# Reading substitutions in a minibinder against a DUF669 protein

The target is a bacterial DUF669 domain-containing protein: MPLAEKLNNQQLHEFKKIQEDDFEGYFEAGEPRPLIPEGIYKARFIEIQKGQWNGTPKIYLWFQIIEPYEYEGVKIRMLMNAYRKPSNGSNYYKAWVIANGSKPARIDRMSPDIFKGRIFEVFVETVKPKNKAGFYEPESLHYSKIACLIKYIE

The starting design is a 68-residue minibinder: SPARRAALRAAVQAAFEQQLRKIDISKPARRVVDITDADGRRYRVEMNIEAYEPGRPSRAKVTGLEAQ

Structure prediction before any mutation:
């Protein structure tokens, strides 16, 4: 949206000149970790990614925010342990059942393909790491995660 | 002055990094933000953020600045 709500032509001219002198070239940054408000969002499943954390196998379910519009397009992951036979208390089992609409016939046949092309209501939570002394790290080190799926939408 | 320019540039850099955390980085974005530099000076800044390309830094160009 334009900045010029109250600016007149003289202010706009001065505005442009300061910009030229002070901001030649580009600002650069690395790829950030998202941080959006905690709460409930509508999100589309993007992909599953397998990986490791400290040698422990992990599954990452990636989601892209659809609503609210303010955060549309932000990509956030749901991290969980990679079990061969997920127990019914595991995060993968719970997410799979929400996507499928019913419990699995066999716990060793819970294909992640069930998430493909689907939209969910999800809970986004802020991770606030603590340092070794037990104090919370600053906001620059906080980030968003998907804590759980709430329901299948479409 | 050089000191003022450095403080303003640092504040804009911080604001750019904060915006990247809240948007779809795969698309170009135009953002208007209010910032405060280290000396307490307030500005309204417009920036165009380029779509992110893997393997390259995110980039933004300031396209507007208004002292408050």

The site centres on target residues Asp22 to Leu35, a stretch mixing aromatic and acidic side chains, with the regions around Tyr71 and His142 alongside. The binder meets it mainly through its first helix, its third strand and nearby loops.

All structures and binding effects here are computed estimates that only experiments could confirm. Substitutions always refer to the binder, and they are carried forward only when a candidate becomes the running best.

## Candidate 1

Does p.Val12Glu + p.Glu17Phe weaken or strengthen binding?

Prediction: It weakens binding greatly, and no reliable complex emerges. In the starting helix, Val12 rests against target Phe23 and Phe27, while Glu17 only grazes target Ala29. Burying a charge against aromatic rings is a plausible cause, though Phe17 may contribute.

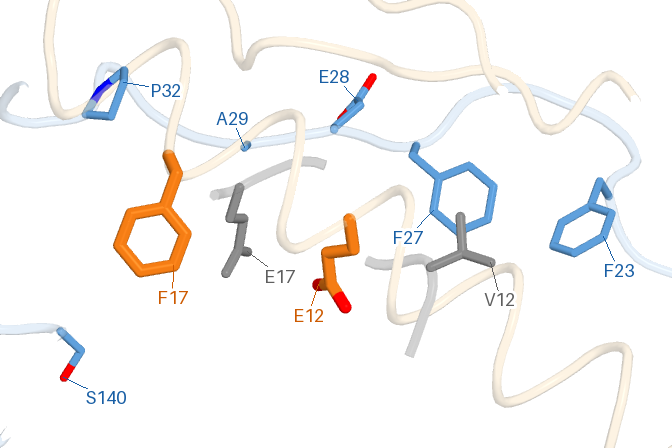
Substitutions p.Val12Glu + p.Glu17Phe, overlaid on the earlier pose near target Phe23, Phe27 and Ala29, with old side chains gray, new ones orange and target residues blue. Each close-up shows one of several predicted models, with close polar atoms joined by dashes; a bond that most other predictions lack is treated as absent in the text.

## Candidate 2

Relative to the running best, would p.Arg9Lys + p.Arg21Trp be expected to raise or lower binding?

Prediction: Lower it, most likely, and the pose becomes uncertain. Both helix arginines hydrogen-bond to the target backbone: Arg9 at Tyr26, and Arg21 at Arg33, Glu139 and His142. Neither lysine nor tryptophan offers arginine's spread of donors, so either loss could matter.

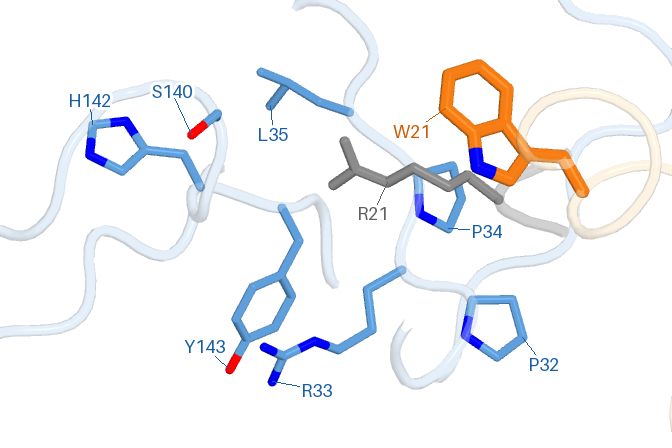
Substitution p.Arg21Trp near target Arg33, Pro34, Leu35 and His142.

## Candidate 3

Does p.Lys22Gln + p.Val62Pro strengthen the binder's hold on the target?

Prediction: No, binding gets much weaker, with no dependable pose. Lys22, in the helix, lies against target Tyr71, and Val62, in the third strand, against target Phe23 and Phe27. Proline lacks a backbone NH and may disrupt that strand, while glutamine removes a positive charge near target Glu70.

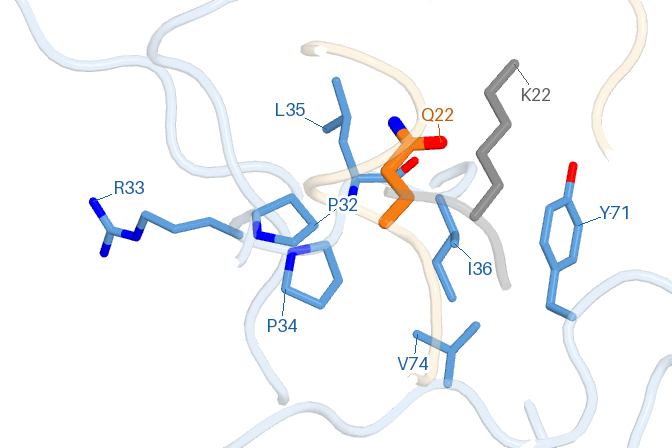
Substitution p.Lys22Gln, overlaid on the earlier pose near target Leu35, Tyr71 and Val74.

## Candidate 4

Is p.Leu8Asn + p.Asn48Asp worth making?

Prediction: Probably, yes. A large gain in binding is expected, and this becomes the running best. In the helix, Leu8 contacts only target Phe23; Asn8 keeps that contact and also touches and hydrogen-bonds to target Asp22. A small polar group seems to suit this border between aromatic and acidic surfaces. Position 48, in the second strand, has no lasting target contact either way, but could act indirectly.

Elsewhere, binder Arg9 gains a hydrogen bond to the target Glu24 backbone, binder Ile35 meets target Phe23, and binder Val62 leaves target Phe27.

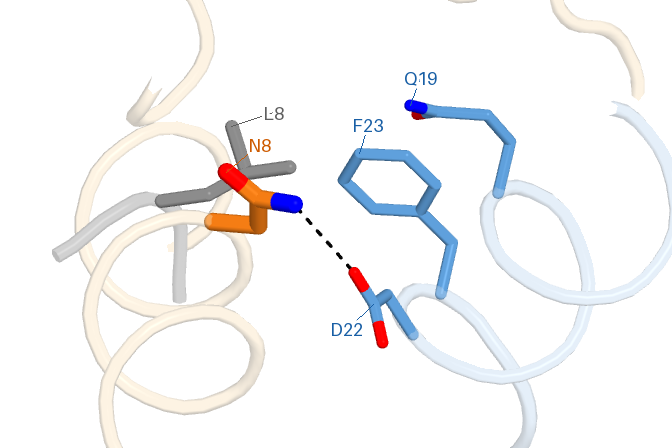
Substitution p.Leu8Asn near target Gln19, Asp22 and Phe23.

## Candidate 5

Does p.Ile25Leu + p.Val62Ile strengthen binding to the target?

Prediction: No, binding gets weaker. The larger Ile62 reaches target Phe27 as well as Phe23, but loop residue Leu25 only brushes target Pro32, where Ile25 sits snugly. Binder Asn8 also loses its packing against target Asp22. These losses may outweigh the added aromatic contact.

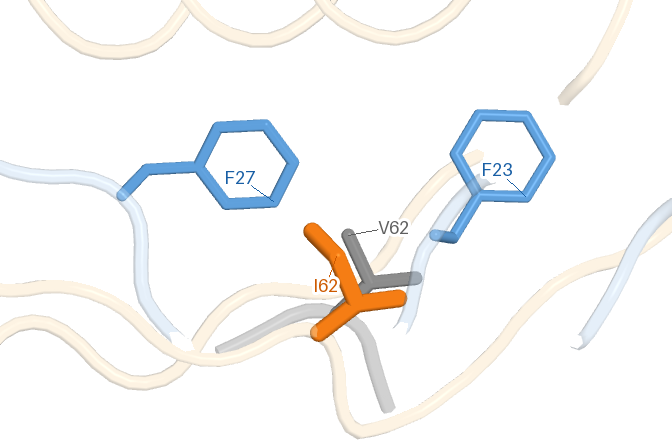
Substitution p.Val62Ile near target Phe23 and Phe27.

## Candidate 6

Does p.Lys22Arg + p.Arg59Ser weaken or strengthen binding?

Prediction: It weakens binding. Arg22 lies against target Tyr71 just as lysine does. In the third strand, Arg59 stretches across target Tyr26 and Glu28, which the short Ser59 hardly reaches. Losing that long, positive side chain is the likelier explanation.

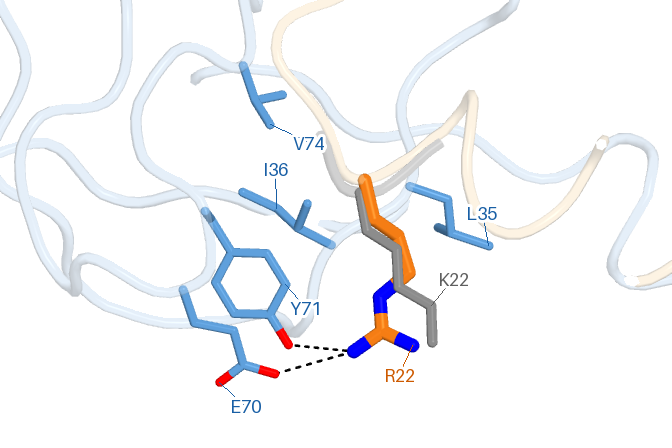
Substitution p.Lys22Arg near target Glu70, Tyr71 and Val74.

## Candidate 7

Would p.Leu20Trp + p.Tyr43Thr be expected to raise or lower binding?

Prediction: Lower it sharply, with no trustworthy pose. In the running best, helix residue Leu20 sits against target Pro32, and second-strand Tyr43 touches and hydrogen-bonds to target Gln19. Tryptophan may crowd the first spot, and threonine may be too short for the second.

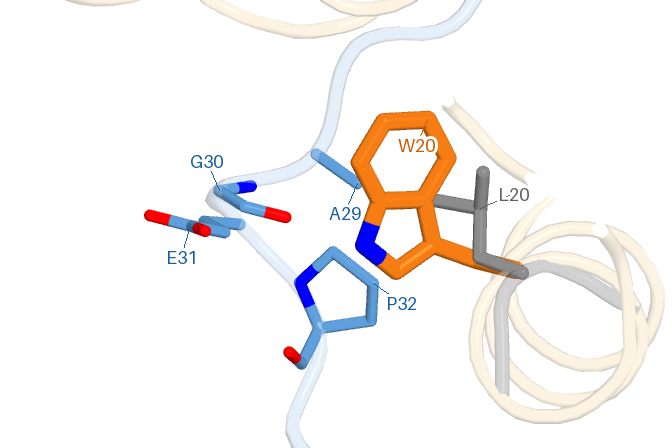
Substitution p.Leu20Trp, overlaid on the earlier pose near target Glu31 and Pro32.

## Candidate 8

Does p.Ala60Lys + p.Leu65Ala strengthen the binder's hold?

Prediction: No, binding gets far weaker, and the binder cannot be placed reliably. Both positions are in the third strand, where Ala60 pairs backbone to backbone with target Phe27 and Leu65 covers target Gln19 and Phe23. Lysine may not fit at such close quarters, and alanine would give up hydrophobic cover.

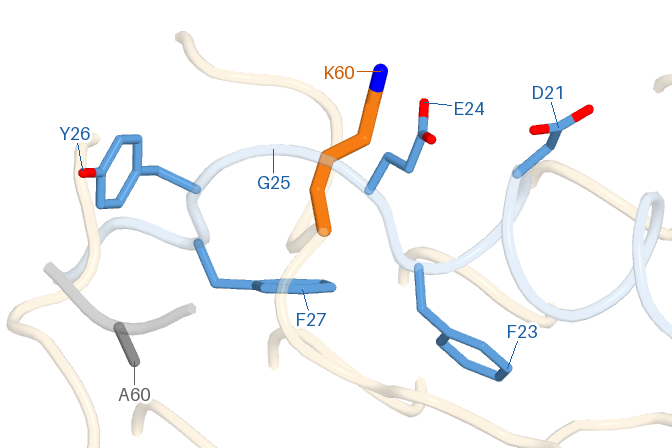
Substitution p.Ala60Lys, overlaid on the earlier pose near target Phe23, Tyr26 and Phe27.

## Candidate 9

Is p.Phe16Leu + p.Glu17Pro worth making?

Prediction: Probably not; binding is expected to fall steeply, and the pose is unresolved. Phe16 spreads its ring over target Phe27, Glu28 and Ala29, while Glu17 is peripheral. Leucine offers less surface, and proline may kink the helix right beside that contact.

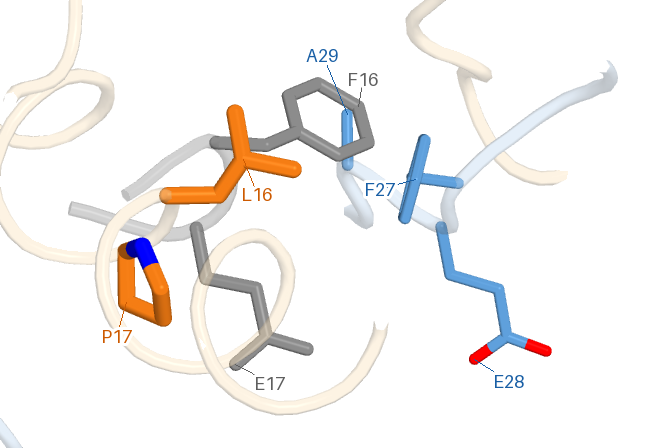
Substitutions p.Phe16Leu + p.Glu17Pro near target Phe27, Glu28 and Ala29.

## Candidate 10

Does p.Leu65Pro + p.Ala67Pro strengthen binding to the target?

Prediction: No, binding gets much weaker, with no convincing complex. Leu65 contacts target Gln19 and Phe23, whereas Ala67 makes no lasting contact. Two prolines could distort the end of the third strand, besides removing the leucine's packing.

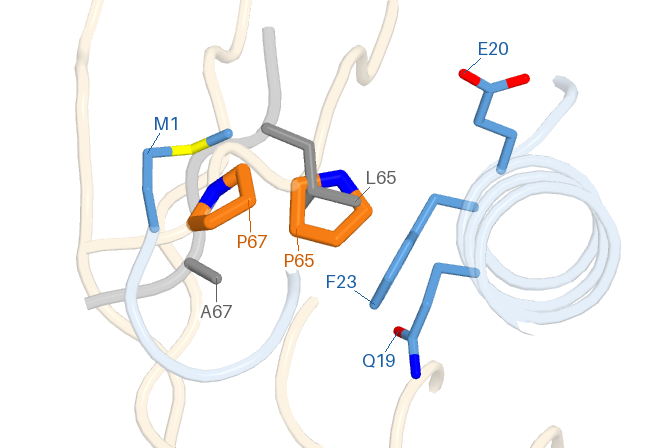
Substitutions p.Leu65Pro + p.Ala67Pro, overlaid on the earlier pose near target Gln19 and Phe23.

## Candidate 11

Does p.Ile35Val + p.Tyr52His weaken or strengthen binding?

Prediction: Neither; it holds about steady, so the running best stays. Shortening first-strand Ile35 removes its contact with target Phe23. Loop residue His52 still touches target Glu31, but without tyrosine's hydrogen bond. At target Pro32, binder Arg21 takes over from binder Ile25. The lost contacts seem dispensable, or else are compensated.

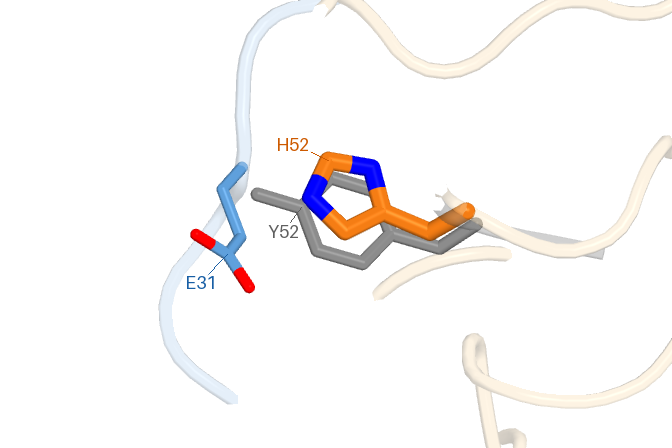
Substitution p.Tyr52His beside target Glu31.

## Candidate 12

Would p.Arg5Ser + p.Phe16Leu be expected to raise or lower binding?

Prediction: Lower it, by a wide margin. Early in the helix, Ser5 swaps arginine's packing against target Asp22 for a hydrogen bond, giving up a positive charge. Leu16 touches the same target residues as phenylalanine, though perhaps less fully. Binder Val62 regains target Phe27, but binder Arg21 and Ile25 lose target Pro34 and Pro32, respectively. Both Leu16 candidates fare badly, although neither isolates it.

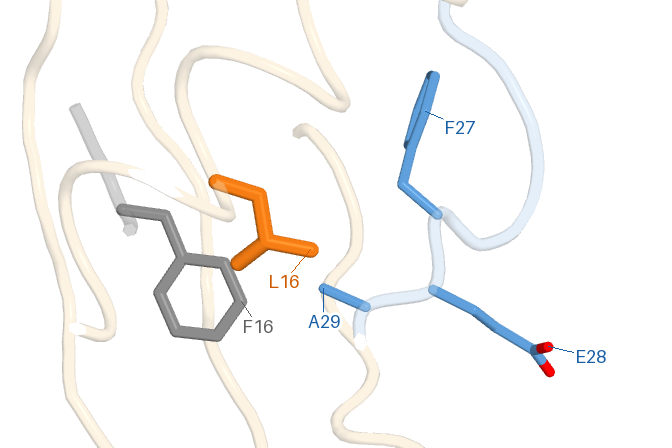
Substitution p.Phe16Leu near target Phe27, Glu28 and Ala29.

## Candidate 13

Does p.Arg9Asn + p.Glu17Asn strengthen the binder's hold?

Prediction: No, binding gets far weaker. Arg9 hydrogen-bonds to the target backbone at Asp22, Glu24 and Tyr26; the shorter Asn9 keeps only the Glu24 bond, while touching target Phe23 and Phe27. Position 17 still just skims target Ala29. Binder Asn8 loses target Asp22, and new contacts, including a backbone bond from binder Val62 to target Gly25, apparently cannot compensate. Arginine's reach probably helps organise this loop.

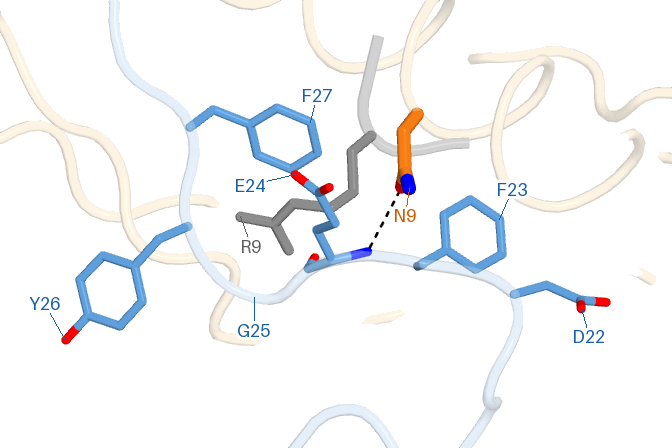
Substitution p.Arg9Asn near target Asp22, Glu24, Tyr26 and Phe27.

## Candidate 14

Is p.Glu17Pro + p.Pro57Lys worth making?

Prediction: Probably not; a large fall in binding is expected, with no settled pose. Proline again interrupts the helix near target Ala29. Pro57 rests on target Glu28 just before the third strand, and although lysine would complement that charge, it may loosen the loop.

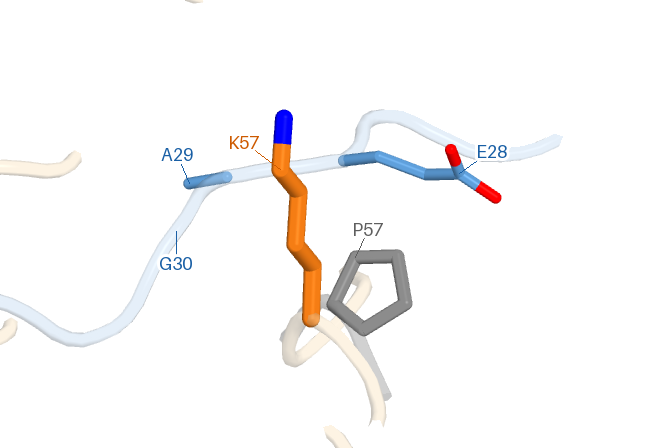
Substitution p.Pro57Lys, overlaid on the earlier pose near target Glu28, Ala29 and Gly30.

## Candidate 15

Does p.Arg4Lys + p.Ala67Val strengthen binding to the target?

Prediction: No, binding gets much weaker. Arg4, near the start of the helix, forms a salt bridge with target Asp22 that Lys4 does not maintain despite its equal charge. Position 67 has no lasting contact either way. The lost bridge may contribute, but the contacts hardly explain so large a drop.

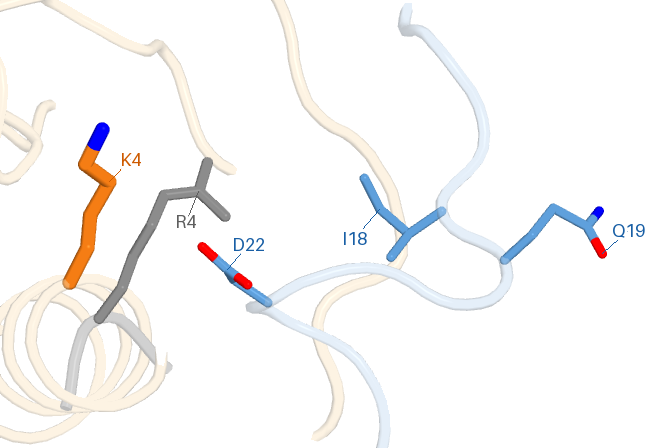
Substitution p.Arg4Lys near target Ile18, Gln19 and Asp22.

## Candidate 16

Does p.Gln19Glu + p.Ile23Met weaken or strengthen binding?

Prediction: It strengthens binding, and this becomes the running best. Helix position 19 has no lasting target contact before or after, and loop position 23 only brushes target Val74 in both forms. Binder Val62 regains target Phe27, which hints at an indirect adjustment, but the substituted residues' own contacts do not explain the gain.

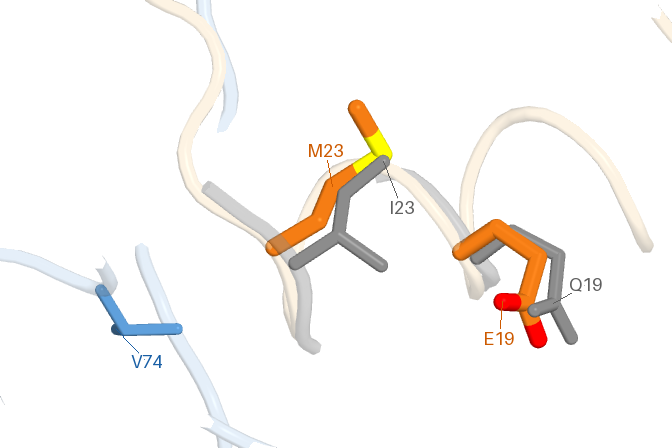
Substitutions p.Gln19Glu + p.Ile23Met, shown with target Val74.

## Candidate 17

Would p.Glu17Asp + p.Arg59Asp be expected to raise or lower binding?

Prediction: Lower it greatly, leaving the pose in doubt. In the running best, Arg59 hydrogen-bonds to target Tyr26 and lies across both it and Glu28. Aspartate loses that reach, as serine does, and may also repel target Glu28. Asp17 has little contact to lose but could destabilise the helix.

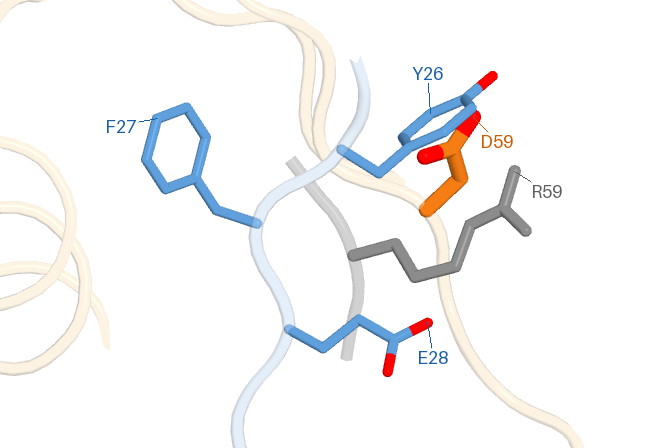
Substitution p.Arg59Asp, overlaid on the earlier pose near target Tyr26, Phe27 and Glu28.

## Candidate 18

Does p.Lys22Arg + p.Ser58Leu strengthen the binder's hold?

Prediction: Yes, it strengthens binding, and both substitutions are kept. Arg22 stays against target Tyr71 and adds a salt bridge to target Glu70. Third-strand Leu58 preserves serine's backbone hydrogen bond to target Ala29, and binder Met47 now reaches target Phe27. Arg22 forms no such bridge in candidate 6, so its value may depend on its surroundings, and Leu58 may share the credit.

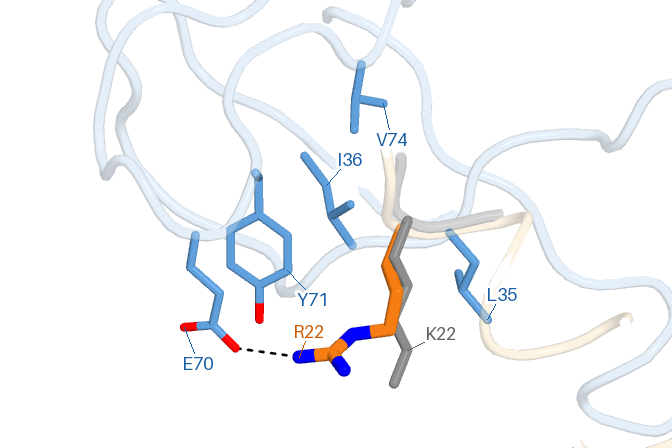
Substitution p.Lys22Arg near target Glu70, Tyr71 and Val74.

## What this target wants

The best design overall is candidate 18: SPARRAANRAAVQAAFEQELRRMDISKPARRVVDITDADGRRYRVEMDIEAYEPGRPLRAKVTGLEAQ

It carries p.Leu8Asn + p.Gln19Glu + p.Lys22Arg + p.Ile23Met + p.Asn48Asp + p.Ser58Leu. Its modelled interface is confident, and its predicted binding is far better than the starting design's.

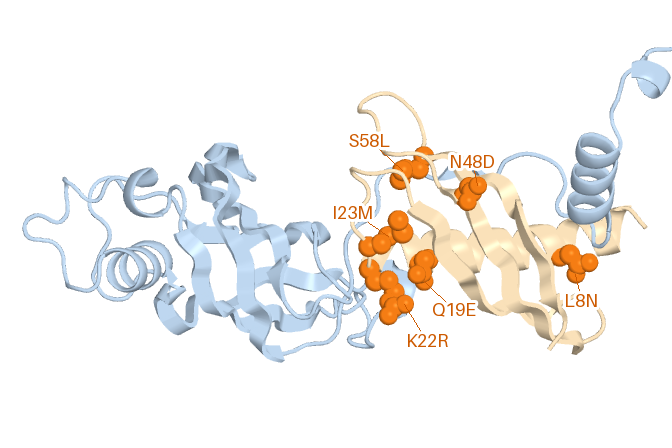
The final complex, with the target pale blue, the binder pale orange and side chains that differ from the start as orange spheres.

Because substitutions come in pairs, individual preferences remain inferences. The predictions favor hydrophobic cover for target Phe23 and Phe27, supplied by binder Val12, Phe16, Val62 and Leu65, with binder Leu20 and Ile25 against target Pro32. Binder positions 58 and 60 pair with the target backbone, and a small side chain appears to suit position 60.

Around this core, the predictions favor arginines at binder positions 9 and 21 for bonding to the target backbone, at 59 for target Tyr26 and Glu28, and possibly at 22 for target Glu70. Near target Asp22, they favor binder Asn8, with Arg4 and Arg5 retained. Binder positions 35 and 52 seem more forgiving.

The predictions disfavor prolines within the binder's helix or third strand, charges against the aromatic patch, extra bulk at position 20, and replacing the interface arginines, even with lysine.